# Tuning a minibinder against the BRWD1 bromodomain

The target is a bromodomain of human Bromodomain and WD repeat-containing protein 1 (BRWD1).

Target sequence: YVESNWKKQCKELVNLIFQCEDSEPFRQPVDLVEYPDYRDIIDTPMDFGTVRETLDAGNYDSPLEFCKDIRLIFSNAKAYTPNKRSKIYSMTLRLSALFEEKMKKI

Starting minibinder: QVTPKELQDAYDEYARQYNYVKKNGGTPASMRRLMMLKAKYLRIYRTAYVQERAAQRKGLKHGNSQ

In silico complex, binder last:
Amino acid sequence: YVESNWKKQCKELVNLIFQCEDSEPFRQPVDLVEYPDYRDIIDTPMDFGTVRETLDAGNYDSPLEFCKDIRLIFSNAKAYTPNKRSKIYSMTLRLSALFEEKMKKI
Amino acid sequence: QVTPKELQDAYDEYARQYNYVKKNGGTPASMRRLMMLKAKYLRIYRTAYVQERAAQRKGLKHGNSQ
């Protein structure tokens, strides 16, 4: 069952991402009390914890939906952090490169 | 399931303690309470967010009639 195989592969990729230090800022929702302007800039929050729960609950219908949410994490980080020299921005770029390389094989 | 009221109450309680500690400085007790309220708020926020995302994705899929 090909669709079941992609779910296993996506779970393994998410587990790999959680082991990467670069994922630490993105493992849970951005704290809106600490960053009160976050929703002024970001329409659709996303984080790796939410992706993991959605995947475990069987609420992704395709690997494309999974990819769309992961890419949303990265685009949100870039949009909220306009300083491209920041640590958060560089972590986002490295993690995005890792993700895209691994995702090619799914 | 998490209701909108439960989410708002958790946000308000955490935000009040956050702002109190930020203005007045933390004690061991006030910092423990802040950490507890933060953990509670983030759990409730995440649950509500996942519920809403799941409902929207299901609704688009089920409500999309051709």

Every structure and binding effect described here is a computed prediction, and none has been measured.

## 1. Y41M

Binder Y41, on helix 2, only grazes target D31, L32 and V33. True or false: Y41M is predicted to outperform the starting design, our first reference.

Result: False, it is predicted to underperform. The candidate has no reliably modelled position on the target. The aromatic ring may help shape the binding surface in a way that flexible methionine cannot.

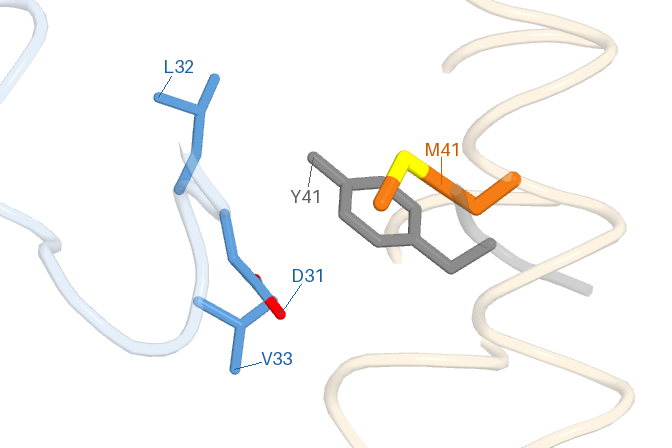
Y41M beside target D31, L32 and V33, with the old side chain in gray, the new one in orange and target residues in blue. Here and below, any dashes link polar atoms that lie close in one sampled model; the text counts only contacts that most of the models share.

## 2. Y41F

Y41F keeps the ring that skims target D31, L32 and V33 and removes only its hydroxyl. Does that hurt predicted binding?

Result: Yes, predicted binding suffers, and Y41 stays. F41 makes no consistent target contact. Binder A15, L42 and K61 lose packing, although R46 and K58 gain polar contacts. Both replacements fall short, so the tyrosine hydroxyl may help seat the binder.

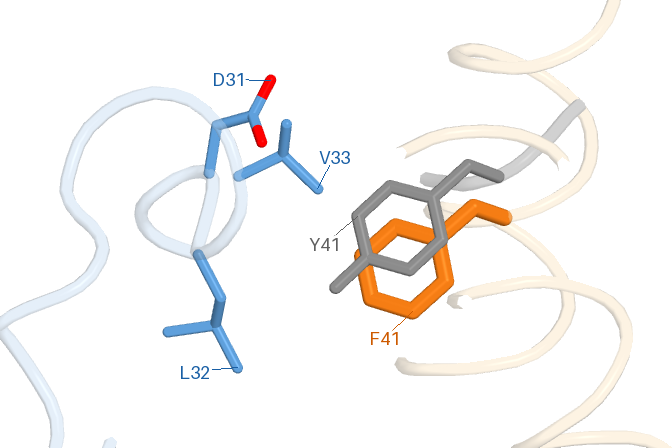
Y41F beside target D31, L32 and V33.

## 3. Y14H/T47S

Binder Y14, on helix 1, hydrogen-bonds to target D31 and rests against D31 and V33. Binder T47, on helix 2, has no lasting target contact. If built, would Y14H/T47S be expected to beat the reference?

Result: Probably not; it is predicted to fall short. Its placement is too uncertain to read contacts from, and neither substitution can be blamed alone.

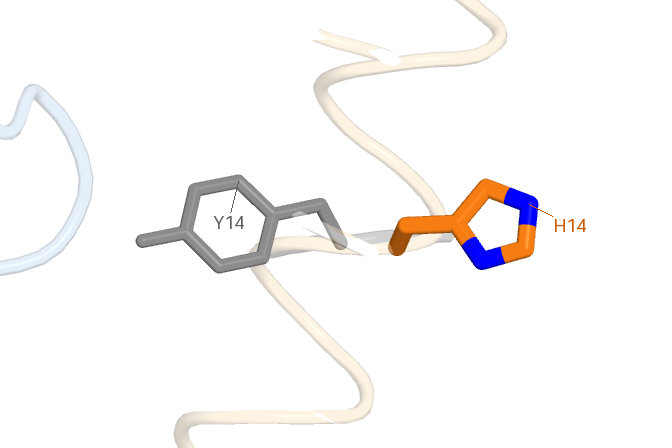
Y14H, with the old binder overlaid on the new pose and no target residue near enough to draw.

## 4. M36L/G59H

Binder M36 and G59 both lie on helix 2, and neither consistently touches the target. Does M36L/G59H improve predicted binding?

Result: No, it is predicted to bind worse, so the starting design remains the reference. No dependable bound arrangement emerges, and the original contacts do not explain why.

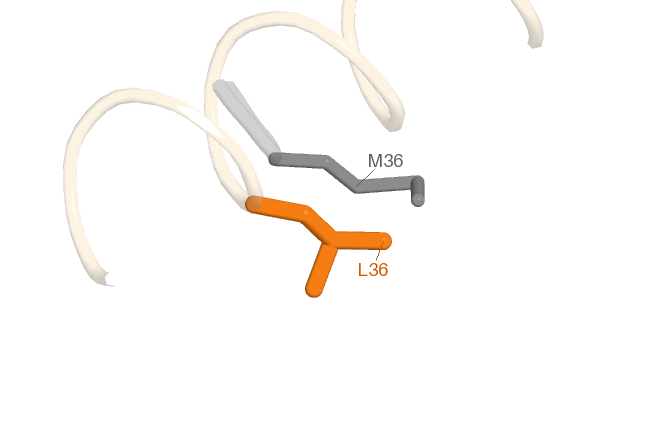
M36L, with no target residue close enough to show.

## 5. A15E

Binder A15, on helix 1, sits against target V33. True or false: A15E is expected to outperform the reference.

Result: True, and by a large predicted margin. This candidate becomes the reference. E15 still touches V33, while binder R46 gains contact with target T50 and binder R57 forms a salt bridge to target D61. Some packing on target L32, E53 and Y60 is lost. The longer, charged side chain may shift how the binder sits, since its own contact does not explain the gain.

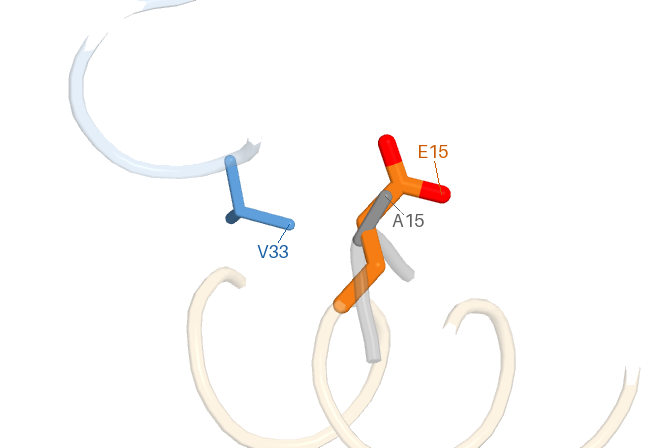
A15E next to target V33.

## 6. Y18F

Binder Y18, on helix 1, lies against target V33 and E34. Does removing its hydroxyl with Y18F hurt predicted binding?

Result: No, it is essentially neutral, and the reference stands. F18 keeps both contacts, and binder Y45 regains target L32. The hydroxyl appears dispensable here.

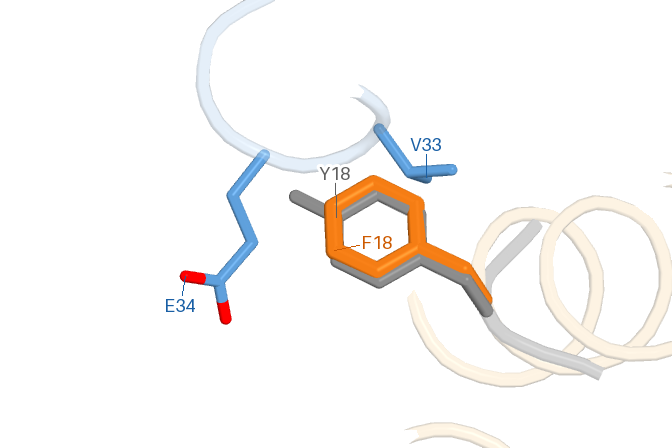
Y18F with target V33 and E34.

## 7. Y14H/Q56A

Binder Y14 hydrogen-bonds to target D31 and packs against D31 and V33, while Q56 on binder helix 2 has no regular target partner. Would Y14H/Q56A, if made, be expected to beat the reference?

Result: Most likely, yes. Predicted binding improves, and both substitutions join A15E in the reference. H14 keeps the hydrogen bond and the V33 contact but no longer packs against D31; A56 stays unengaged. Histidine may suit the aspartate as a more compact hydrogen-bond donor, while alanine may stabilize the helix, but their contributions cannot be separated. Y14H fares worse in candidate 3, with T47S and without E15, so context seems to matter.

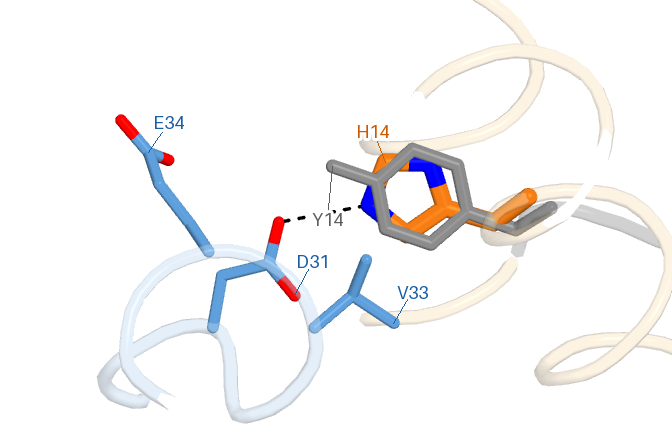
Y14H among target D31, V33 and E34.

## 8. K38R/V50A

On helix 2, binder K38 touches target D31 and forms a salt bridge with E34. Binder V50 rests on target T50 and E53. Does K38R/V50A raise predicted affinity?

Result: No, it is predicted to bind far worse and is dropped. The candidate cannot be placed with confidence. Arginine keeps the charge but may fit poorly, and alanine offers less packing surface; either or both could be responsible.

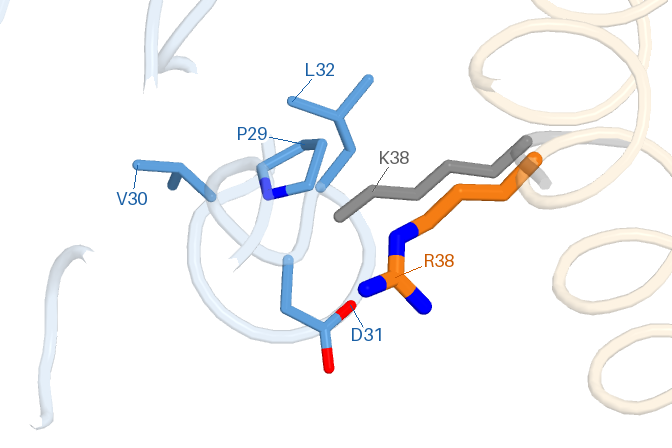
K38R, with the old binder overlaid on the new pose, near target P29, V30, D31 and L32.

## 9. T47S

In the current reference, binder T47 just brushes target E53. True or false: T47S alone is predicted to outperform the reference.

Result: False, the two are predicted to tie, and T47 stays. S47 brushes E53 too, and binder R46 adds packing there. Threonine's methyl group seems to contribute little.

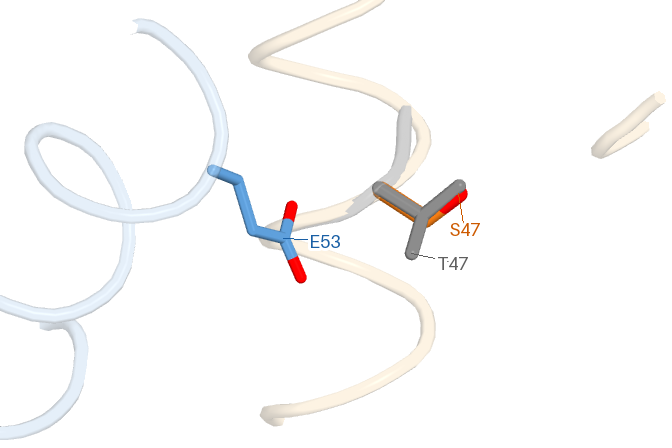
T47S near target E53.

## 10. V50T

Binder V50 packs against target T50 and E53, and V50T swaps one of its methyl groups for a hydroxyl. Is that expected to hurt binding?

Result: Yes, predicted binding weakens, so valine is kept. The new threonine hydrogen-bonds to target E53 but gives up valine's packing. Binder Y49 also loses packing on target P45, despite added contacts from binder K38, R46 and K58. Nonpolar contact seems more valuable here, perhaps because a hydroxyl must shed water to enter the interface.

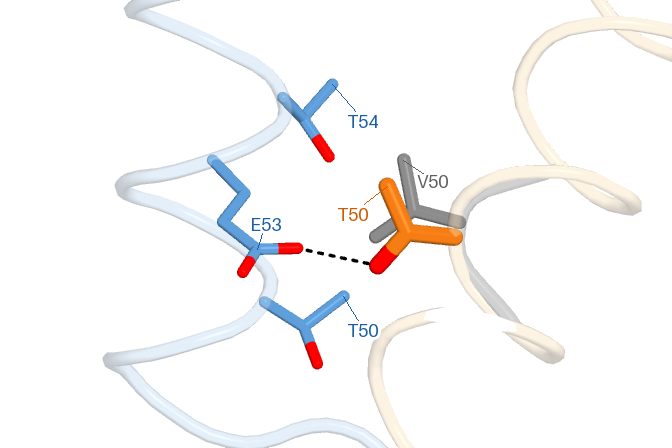
Binder V50T with target T50, E53 and T54.

## 11. R53L

Binder R53, on helix 2, leans on target M46 and forms a salt bridge with D69. Assuming R53L were built, would it be expected to beat the reference?

Result: Probably not; they are predicted to be even, and R53 stays. L53 only skims target M46 and T50. Among other shifts, binder K61 gains a salt bridge to target E65, which may offset the one lost.

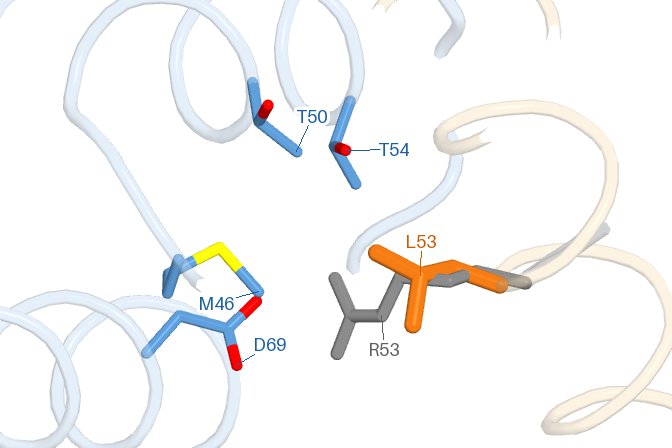
R53L with target M46, T50, T54 and D69.

## 12. H14D

Binder H14 hydrogen-bonds to target D31 and touches V33. Does H14D improve modelled binding?

Result: No, modelled binding is far worse, and H14 stays. No trustworthy pose is found. A likely reason is that aspartate removes a hydrogen-bond donor and puts negative charge beside the target's acidic D31 and E34.

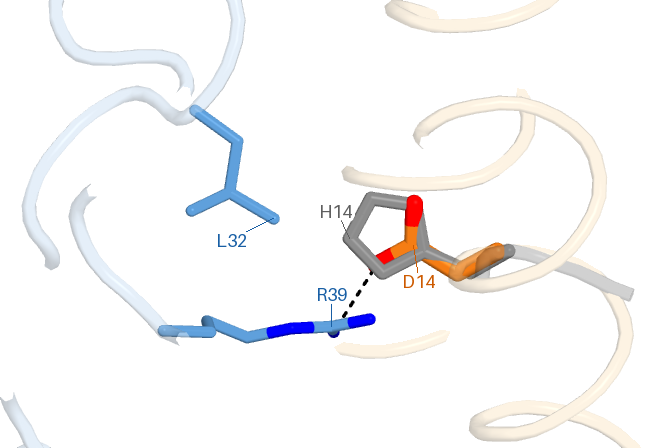
H14D, with the old binder overlaid on the new pose, near target L32 and R39.

## 13. Y18N

The ring of binder Y18 covers target V33 and E34. True or false: Y18N, with its smaller polar side chain, is predicted to outperform the reference.

Result: False, the prediction is a tie, leaving the reference unchanged. N18 reaches only V33, while binder K38 adds packing on E34. Position 18 apparently does not need a ring.

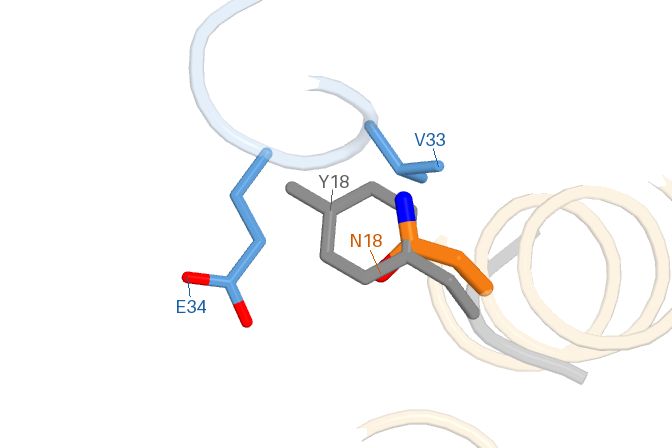
Y18N with target V33 and E34.

## 14. Y11F/T47W

Binder Y11, on helix 1, contacts target V33, and binder T47 lightly touches target E53. Does Y11F/T47W hurt predicted binding?

Result: Yes, predicted binding suffers, and neither substitution is kept. F11 contacts target L32 and V33, while W47 still hardly reaches E53. Packing on E53 passes from binder V50 to R46. The bulky tryptophan may disturb its neighbours, but the contacts do not single out a cause.

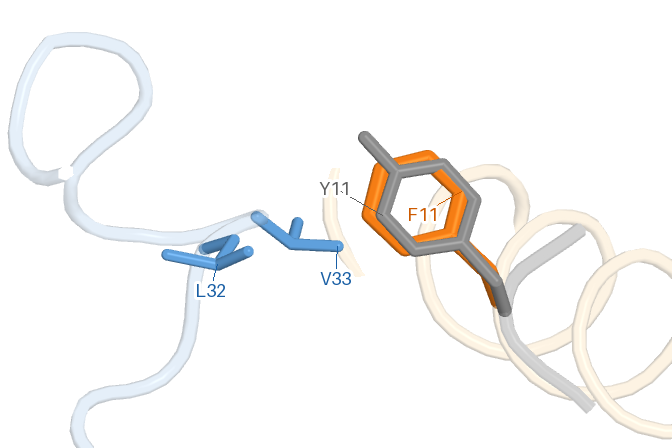
Y11F with target L32 and V33.

## 15. Y45L

Binder Y45, on helix 2, rests on target P29. If built, would Y45L be expected to beat the reference?

Result: Most likely, yes, though the predicted gain is slight. Y45L joins the reference. L45 touches both P29 and L32 of the target, suggesting that branched leucine fits this nonpolar patch a little better. Binder R46 adds packing on target E53. Binder Y49 gains target P29 but loses target T50 and its hydrogen bond to the P45 backbone, which may limit the benefit.

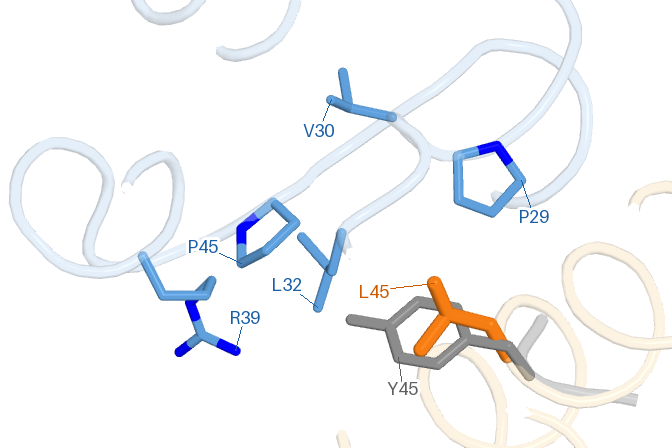
Y45L with target P29, V30, L32, R39 and P45.

## 16. Y11K/Y18F

Binder Y11 now lies against target L32 and V33, and binder Y18 against V33 and E34. Does Y11K/Y18F strengthen predicted binding?

Result: No, predicted binding stays about the same, and the reference holds. K11 keeps only V33, F18 keeps both partners, and binder K38 loses packing on target D31. Lysine's hydrocarbon stem may partly stand in for the ring.

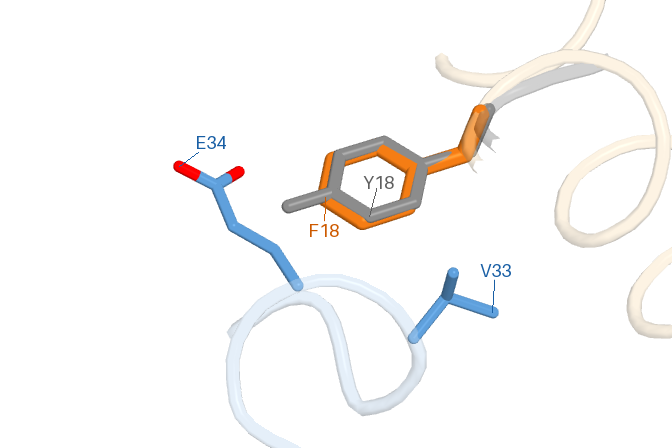
Y18F beside target V33 and E34.

## 17. E15A/Y18L

Binder E15 touches target V33, and binder Y18 touches V33 and E34. True or false: E15A/Y18L is expected to outperform the reference.

Result: False, they are predicted to tie, so neither is adopted. A15 still meets V33, while L18 only grazes its partners. Binder K38 and Y41 add packing on target E34 and D31, respectively. Undoing the large gain of candidate 5 might be expected to cost more. Perhaps the intervening substitutions make E15 less important, or Y18L compensates.

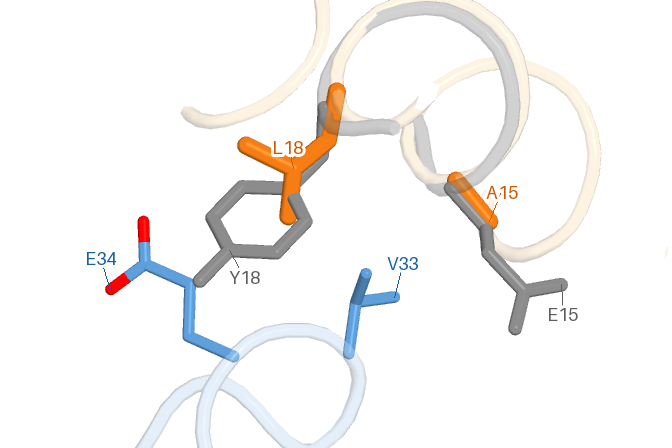
Y18L and E15A with target V33 and E34.

## 18. H14I/R57S

Binder H14 hydrogen-bonds to target D31 and touches V33. Binder R57, on helix 2, lies against target N59, hydrogen-bonds to its backbone, and forms salt bridges with D61 and E65. Does H14I/R57S hurt predicted binding?

Result: Yes, predicted binding suffers badly, and the reference stays. The candidate has no convincing docked position. Isoleucine's side chain cannot hydrogen-bond and serine cannot form salt bridges, so both ends of the interface may be weakened, in unknown proportion.

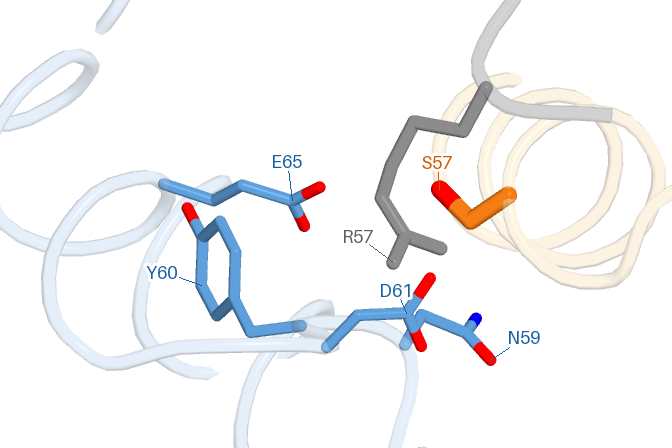
R57S with target N59, Y60, D61 and E65.

## The final design

The best design is candidate 15, carrying Y14H/A15E/Y45L/Q56A. It is predicted to bind far better than the starting design, and its interface is modelled with confidence.

Final sequence: QVTPKELQDAYDEHERQYNYVKKNGGTPASMRRLMMLKAKYLRILRTAYVQERAAARKGLKHGNSQ

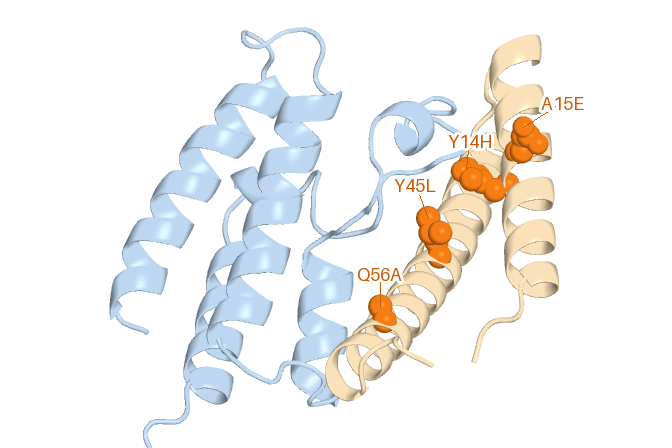
The final complex, with the target in pale blue, the binder in pale orange and side chains that differ from the start as orange spheres.

## What this target wants from a binder

At the target loop from P29 to E34, the predictions favor polar partners for the acids and packing around P29, L32 and V33. That means a hydrogen-bond donor at binder position 14 for target D31, binder K38 for target E34, and leucines at binder positions 42 and 45 over target P29. Tyrosine is preferred at binder position 41 despite its light contacts. Glutamate at 15 brings a large predicted gain in the starting design but may be replaceable later.

Farther along helix 2, the favored designs keep nonpolar V50 against target T50 and E53. Binder R46 pairs with target E53, binder R57 with target D61 and E65, and binder Y49 covers target P45, though none of these three is varied alone. Binder position 18 is tolerant, and lysine at 11, serine at 47 and leucine at 53 each appear in candidates that tie.

The predictions argue against aspartate at binder position 14, methionine or phenylalanine at 41, and threonine at 50. They also disfavor M36L/G59H, Y11F/T47W and, in the starting design, Y14H/T47S. The pairs they penalize most are K38R/V50A and H14I/R57S, each of which alters two well-engaged interface residues at once.